Editing a minibinder against a type III effector

The starting design is a 67-residue minibinder that lays its first strand and first helix against a type III effector from Gammaproteobacteria. The structures here are computed rather than measured, so read every effect on binding as a prediction.

Target sequence: MPVVTDNMTACIAVACAAERSDPYTGERMPGAQVRVFHLLPFNHEELQPENIIASIRDYIHDVRAKGLTMRVAMYGGDRVGDFSVSTAEALEDLFENEAIPVEFNETCANRNSEALLGAVILNDYSTQFIKQLVAA

Starting binder sequence: MKNYYEYQVVLQVEDGKPKRLTAKLEGSSEKQKKRLIREFLLAVKKQLGIPISEKEIKELIKEAMKQ

The binder's strand pairs with the target through backbone hydrogen bonds. Its Tyr5 and Tyr7 bond to target His38 and Val36, while its Val9, Leu11 and Val13 follow target Ala119, Ile121 and Asn123. From the binder's helix, Phe40, Val44 and Leu48 cover a largely hydrophobic patch that includes target Gly118, Val120 and Ile130. Each design below applies edits to the best binder so far, called the incumbent.

The first design is Tyr5His/Leu48Phe. Binder Tyr5 rests against target Leu40, and binder Leu48 against target Val120, Gln128 and Ile130. Predicted affinity holds about level, so the starting design stays the incumbent. Both replacements keep the same partners, which suggests that these sites can take other side chains without gaining much from them.

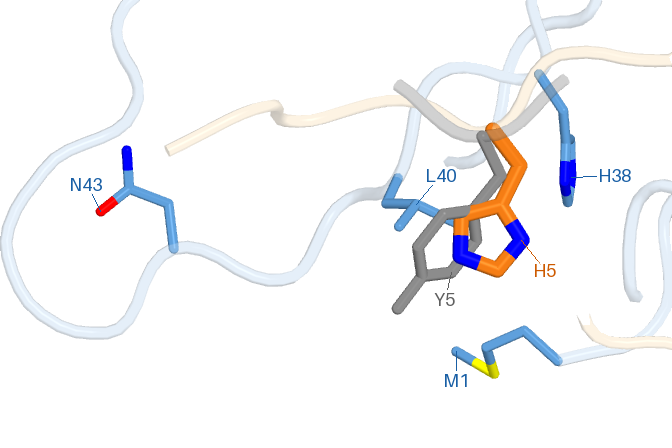
Tyr5His, with the old side chain in gray, the new one in orange, and target residues including His38 and Leu40 in blue. In every panel, a dashed line is a polar contact in that particular model; a bond that most other predictions lack is treated as absent in the text.

Asn3Asp/Val9Ile changes a loop residue that touches target Leu47, Asn51 and Ile52, and a strand residue bonded to the backbone of target Ala119. The pair is predicted to be harmless but no real help, and is not kept. Binder Asp3 gains a backbone bond to target Leu40 while losing target Leu47 and Asn51, and binder Ile9 reaches target Leu116. The gains and losses may cancel.

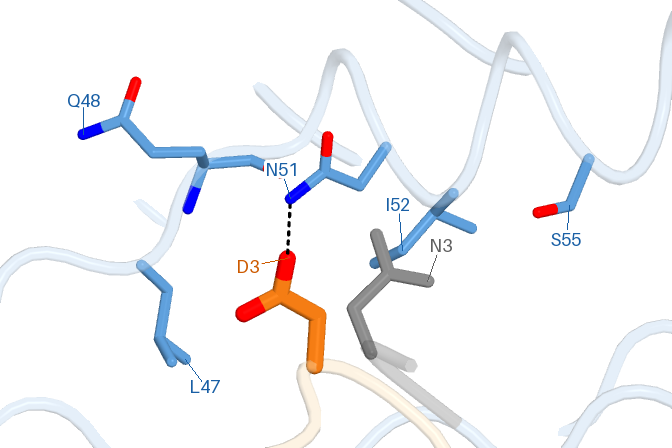
Asn3Asp beside target Leu47, Asn51 and Ile52.

In the helix, Leu36Phe/Leu48Tyr replaces a leucine that grazes target Leu116 and another that sits on target Val120, Gln128 and Ile130. This design underperforms in silico. It has no reliable placement on the target, so its contacts cannot be read. The larger rings may be hard to fit together beneath the helix, though phenylalanine at position 48 is tolerated in the first design.

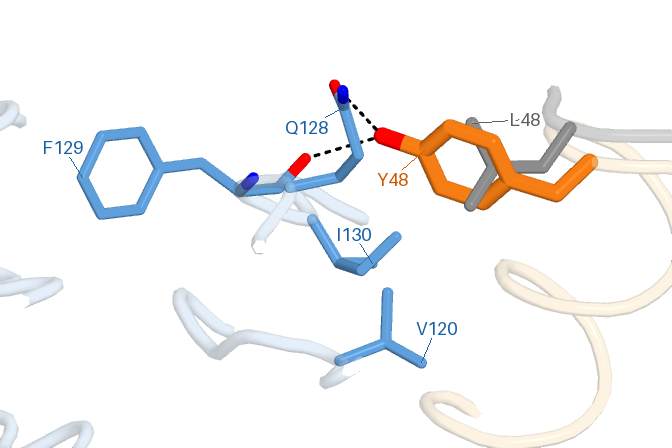
Leu48Tyr with target Val120, Gln128 and Ile130.

Gln8Arg/Phe40Leu alters both strand and helix. Binder Gln8 hydrogen-bonds to the backbone of target Val34, and binder Phe40 covers target Leu116, Gly118, Ala119 and Ile130. Predicted affinity falls, and the binding arrangement becomes uncertain. Glycine leaves the target backbone exposed, a surface that a flat ring probably covers better than leucine does, but the arginine could share the blame.

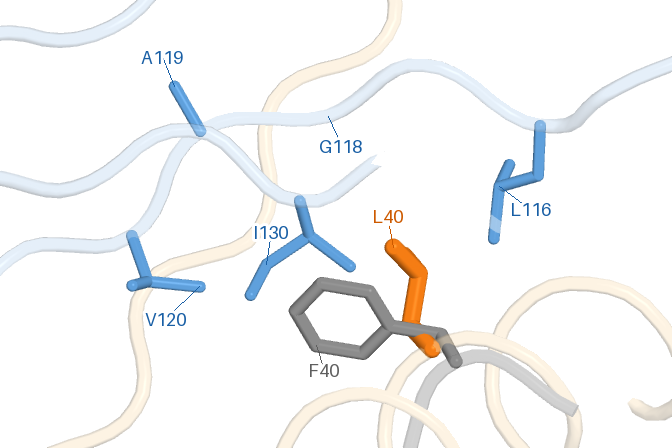
Phe40Leu over target Leu116, Gly118, Ala119 and Ile130.

Next comes Tyr4Trp/Tyr7Ile. Binder Tyr4 hydrogen-bonds to target Arg35 and touches target Phe37, Leu39 and Ser55, while the ring of binder Tyr7 meets target His38 and Leu116. The modelled interaction is about as strong as before, and the incumbent stays. The tryptophan lies against target Leu47, the isoleucine makes only glancing contact, and backbone bonds to target His38 and Ala119 disappear. The contacts do not explain why these losses cost so little.

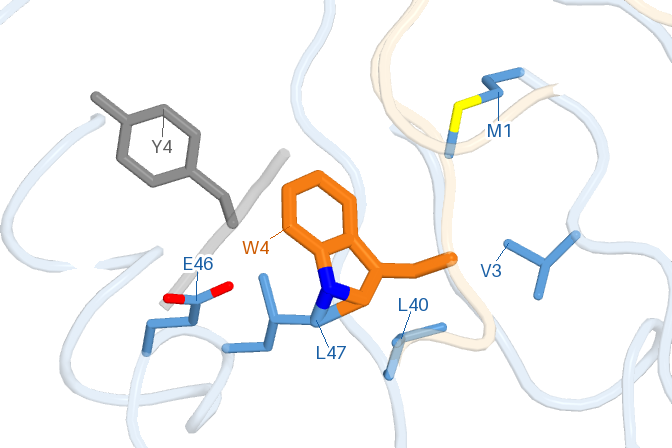
Tyr4Trp near target Leu40, Glu46 and Leu47, with the old binder overlaid on the new pose.

Phe40Met changes only the ring that lies across target Leu116, Gly118, Ala119 and Ile130. The edit is predicted to be harmful, and leaves no trustworthy model of the complex. Here the loss belongs to position 40 alone. Methionine is hydrophobic too, so the patch seems to need the breadth and rigidity of the ring as well as its greasiness.

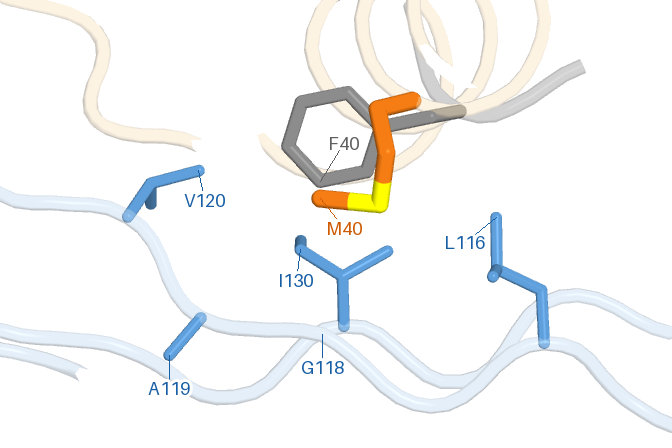
Phe40Met with target Gly118, Ala119 and Ile130.

Met1Gln/Gln8Thr replaces the binder's first residue, which touches target His44, and the glutamine bonded to the backbone of target Val34. Predicted affinity rises sharply, and this design becomes the incumbent. Binder Gln1 has no lasting contact, while binder Thr8 nestles against target Val34 and hydrogen-bonds to the backbone of target Val36. Threonine is branched close to the backbone and favors strands, making it the likelier contributor, although the edits are not tested separately.

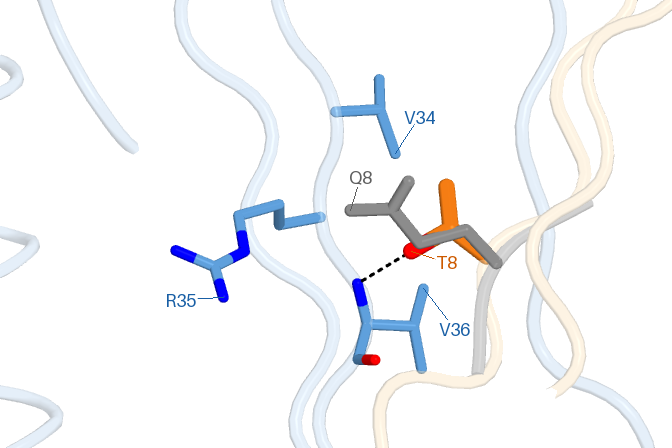
Gln8Thr alongside target Val34, Arg35 and Val36.

On that new background, Glu14Leu/Ala43Leu edits a glutamate that skims target Asn123 and an alanine set against target Gln132. The modelled interaction gets much weaker, with no dependable docking position. Alanine often fits where a helix approaches its partner closely, so leucine may wedge the two apart. Losing the glutamate could also matter.

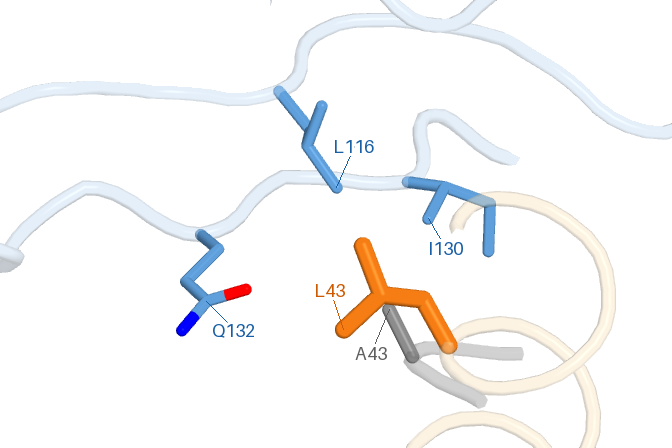
Ala43Leu facing target Leu116, Ile130 and Gln132.

Glu6Lys/Glu14Asp changes two glutamates: binder Glu6 forms a salt bridge with target Arg35, and binder Glu14 lies at the edge of target Asn123. Predicted affinity falls steeply, and the binder cannot be placed with confidence. Putting a positive lysine beside a positive arginine is a plausible cause, though the shorter acid at position 14 cannot be cleared.

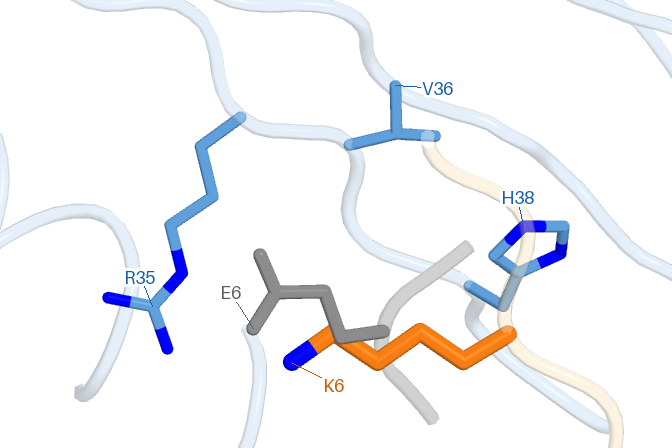
Glu6Lys near target Arg35, Val36 and His38.

Phe40Val/Gln47Tyr returns to the helix. Binder Phe40 covers the patch around target Gly118, while binder Gln47 touches target Ile130 and bonds to the backbone of target Lys131. The design underperforms badly in silico and yields no convincing bound structure. Valine is probably too small to stand in for the ring, and tyrosine may be unable to reproduce the glutamine's hydrogen bond.

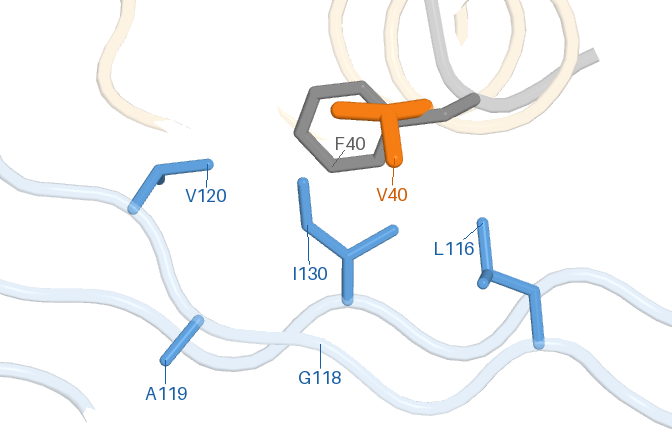
Phe40Val above target Leu116, Gly118 and Ile130.

In Glu14Ala/Leu48Met, the outgoing glutamate lightly brushes target Asn123 and the outgoing leucine contacts target Val120 and Ile130. Together the edits are predicted to be very harmful. Methionine actually extends its reach to target Leu122 and Gln128, and alanine stays marginal, although neighboring binder Asp15 loses a backbone hydrogen bond to target Asn123. These changes do not readily explain so large a drop.

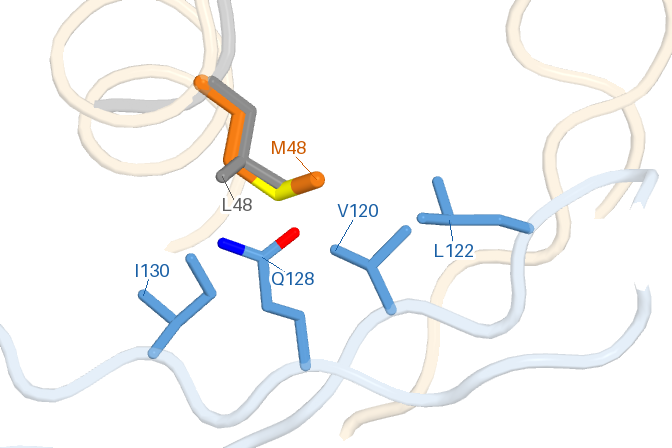
Leu48Met among target Val120, Leu122, Gln128 and Ile130.

Tyr5Phe/Glu14Thr removes the hydroxyl from the ring beside target Leu40 and replaces the glutamate near target Asn123. The result is a far weaker modelled interaction. Both new residues keep the old contacts, and binder Tyr7 slips off target Leu116, which offers little explanation. Binder Glu14 may matter in a way that direct contacts miss, or position 5 may prefer a polar group.

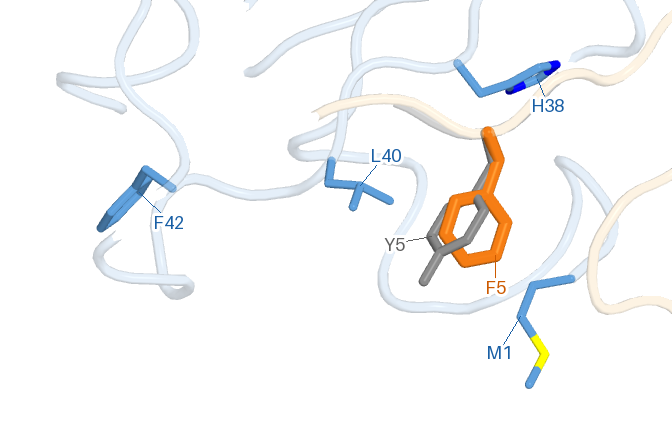
Tyr5Phe next to target His38, Leu40 and Phe42.

Glu6Lys/Arg35Ala involves two different arginines. Binder Glu6 pairs with the target's Arg35, whereas the edited Arg35 is the binder's own and only just reaches target Ala135. Predicted affinity falls a long way. The binder shifts, its Lys6 lies against target His38 without a salt bridge, its Ala35 finds no steady partner, and its Tyr5 loses the backbone bond to target His38. A second loss with Glu6Lys points toward charge repulsion, though again the edit has company.

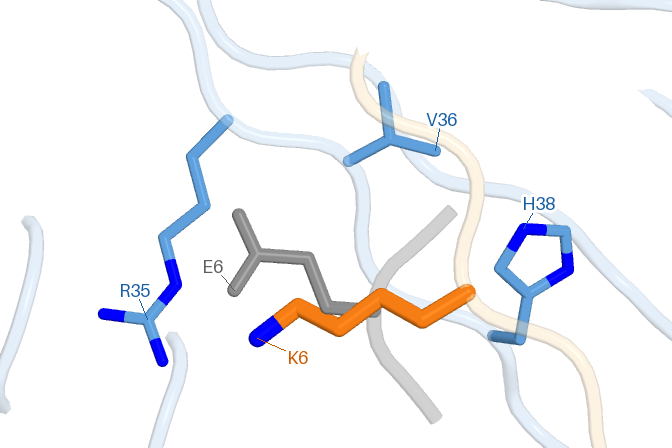
Glu6Lys with target Arg35, Val36 and His38 around it.

Tyr4Trp/Val9Leu enlarges two strand residues. In the incumbent, Tyr4 bonds to target Arg35 and touches target Phe37 and Leu39, and binder Val9 makes a backbone bond to target Ala119. This design outperforms the incumbent in silico and takes its place. Binder Trp4 keeps the hydrophobic contacts and hydrogen-bonds to target Ser55, while binder Leu9 keeps its backbone bond and reaches target Leu116. Fuller packing at either site could account for the gain. Tryptophan sits differently here than it does alongside Tyr7Ile, so its effect probably depends on its neighbors.

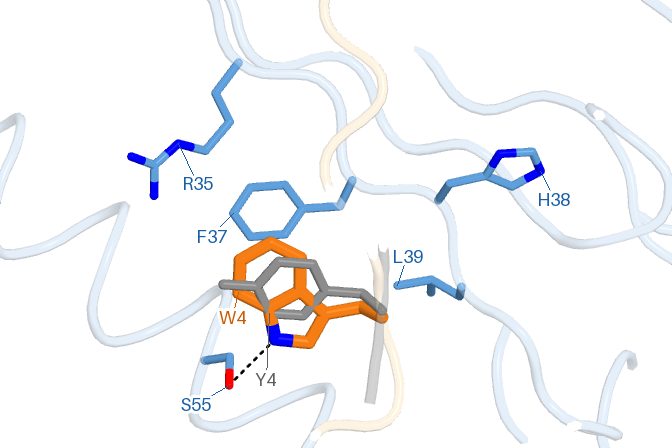
Tyr4Trp beside target Arg35, Phe37, Leu39 and Ser55.

Leu9Tyr/Leu36Met changes two binder leucines near target Leu116, the first in contact with it and the second at its fringe. The modelled interaction weakens greatly. Tyrosine adds contact with target Gly118, but hydrogen bonds from binder Trp4 to target Ser55 and from binder Gly16 to target Asn123 are lost. Position 9 has accepted valine, isoleucine and leucine, so a bulky polar ring may strain the strand's fit. The methionine's part is unknown.

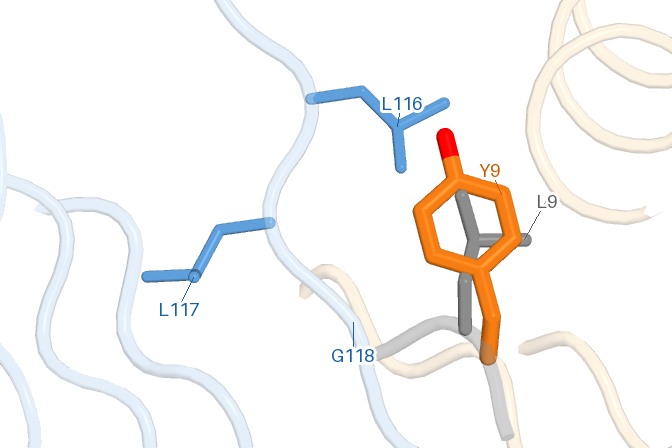
Leu9Tyr against target Leu116, Leu117 and Gly118.

Tyr5Arg is a single edit to the residue that pairs with the backbone of target His38 and leans on target Leu40. It is predicted to be helpful and joins the incumbent. Arginine preserves both contacts, while nearby binder Asn3 gains a hydrogen bond to the backbone of target Ile52 and binder Trp4 trades target Leu39 for Ile52. A flexible side chain with a polar tip may let this end of the strand settle better; no new salt bridge appears at position 5.

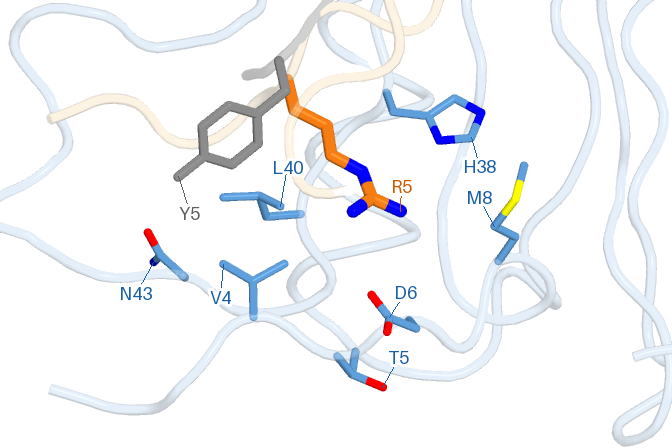
Tyr5Arg with target Asp6, Met8, His38 and Leu40.

Phe40Arg/Gln47Val replaces the ring over target Gly118, Ala119 and Ile130, along with the glutamine that hydrogen-bonds to target Lys131 and Gln132. There is a large fall in predicted affinity. Arginine touches only target Leu116, valine meets target Ile130 without the hydrogen bonds, and the strand loses its backbone bonds to target Ala119. A charge probably suits this nonpolar patch poorly, and disturbing the helix seems to loosen the strand too.

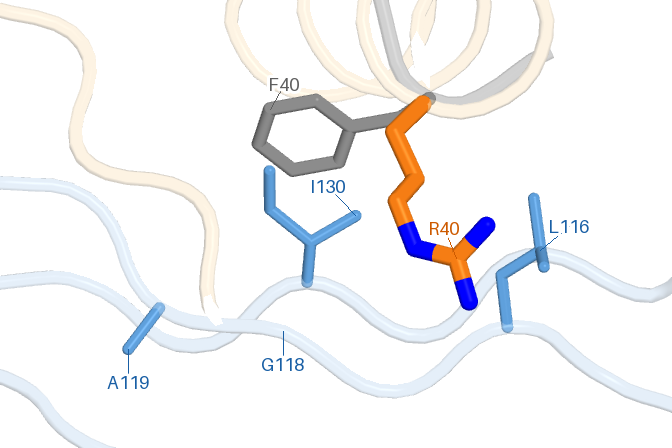
Phe40Arg near target Leu116, Gly118, Ala119 and Ile130.

Asn3Gln/Glu14Ile edits both ends of the strand. Binder Asn3 touches target Asn51 and bonds to the backbones of target Leu40 and Ile52, while binder Glu14 grazes target Asn123. The design underperforms in silico. Glutamine keeps the bond to target Leu40 but merely touches target Ile52, and isoleucine stays peripheral. The longer amide may overshoot its hydrogen bond, or the cost may come from position 14.

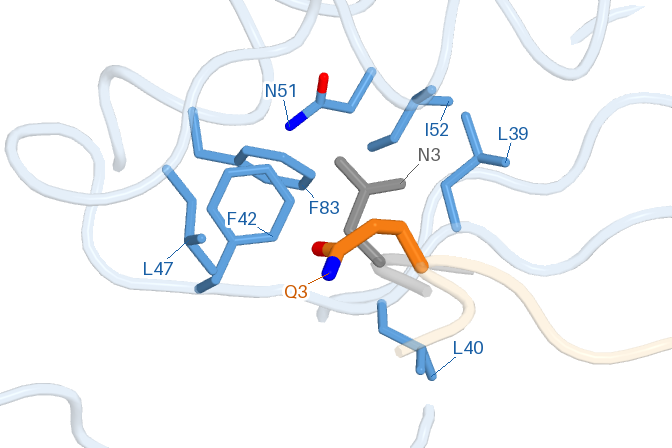
Asn3Gln among target Leu40, Asn51 and Ile52.

The best design overall is the incumbent carrying Met1Gln/Tyr4Trp/Tyr5Arg/Gln8Thr/Val9Leu. It far outperforms the starting design in silico, and its interface is modelled with confidence.

Final binder sequence: QKNWREYTLVLQVEDGKPKRLTAKLEGSSEKQKKRLIREFLLAVKKQLGIPISEKEIKELIKEAMKQ

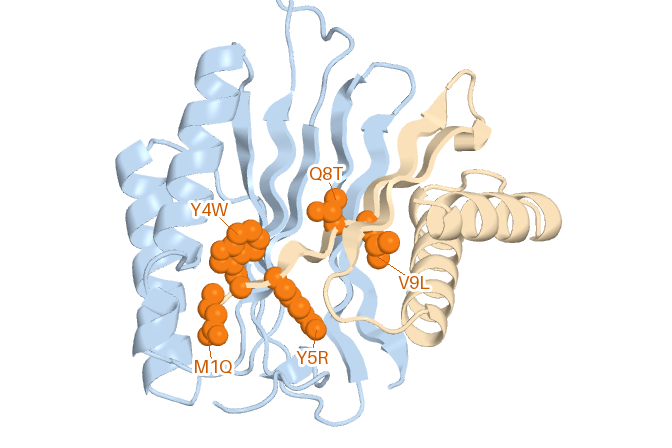
The whole final complex, with the target in pale blue, the binder in pale orange, and side chains that differ from the start as orange spheres.

The predictions favor a binder whose strand stays paired with the backbone of target Val36, His38, Ala119 and Ile121. Along it, they favor tryptophan at position 4 against target Phe37 and Ser55, arginine at 5 beside target Leu40, glutamate at 6 opposite target Arg35, threonine at 8 by target Val36, and a medium aliphatic side chain at 9. Of the edits kept, only Tyr5Arg is shown to help the prediction on its own.

On the binder's helix, the clearest preference is phenylalanine at 40, over target Gly118, Ala119 and Ile130. Around it, the favored design keeps a small Ala43, hydrophobic Val44 and Leu48, and a Gln47 that hydrogen-bonds to target Lys131 and Gln132. The predictions argue against replacing the ring at 40 and, with the caution due to paired edits, against lysine at 6, tyrosine at 9 or 48, and extra bulk at 43. They also favor leaving binder Glu14 alone: it hardly meets the target, yet every design that changes it, always alongside another edit, loses predicted affinity.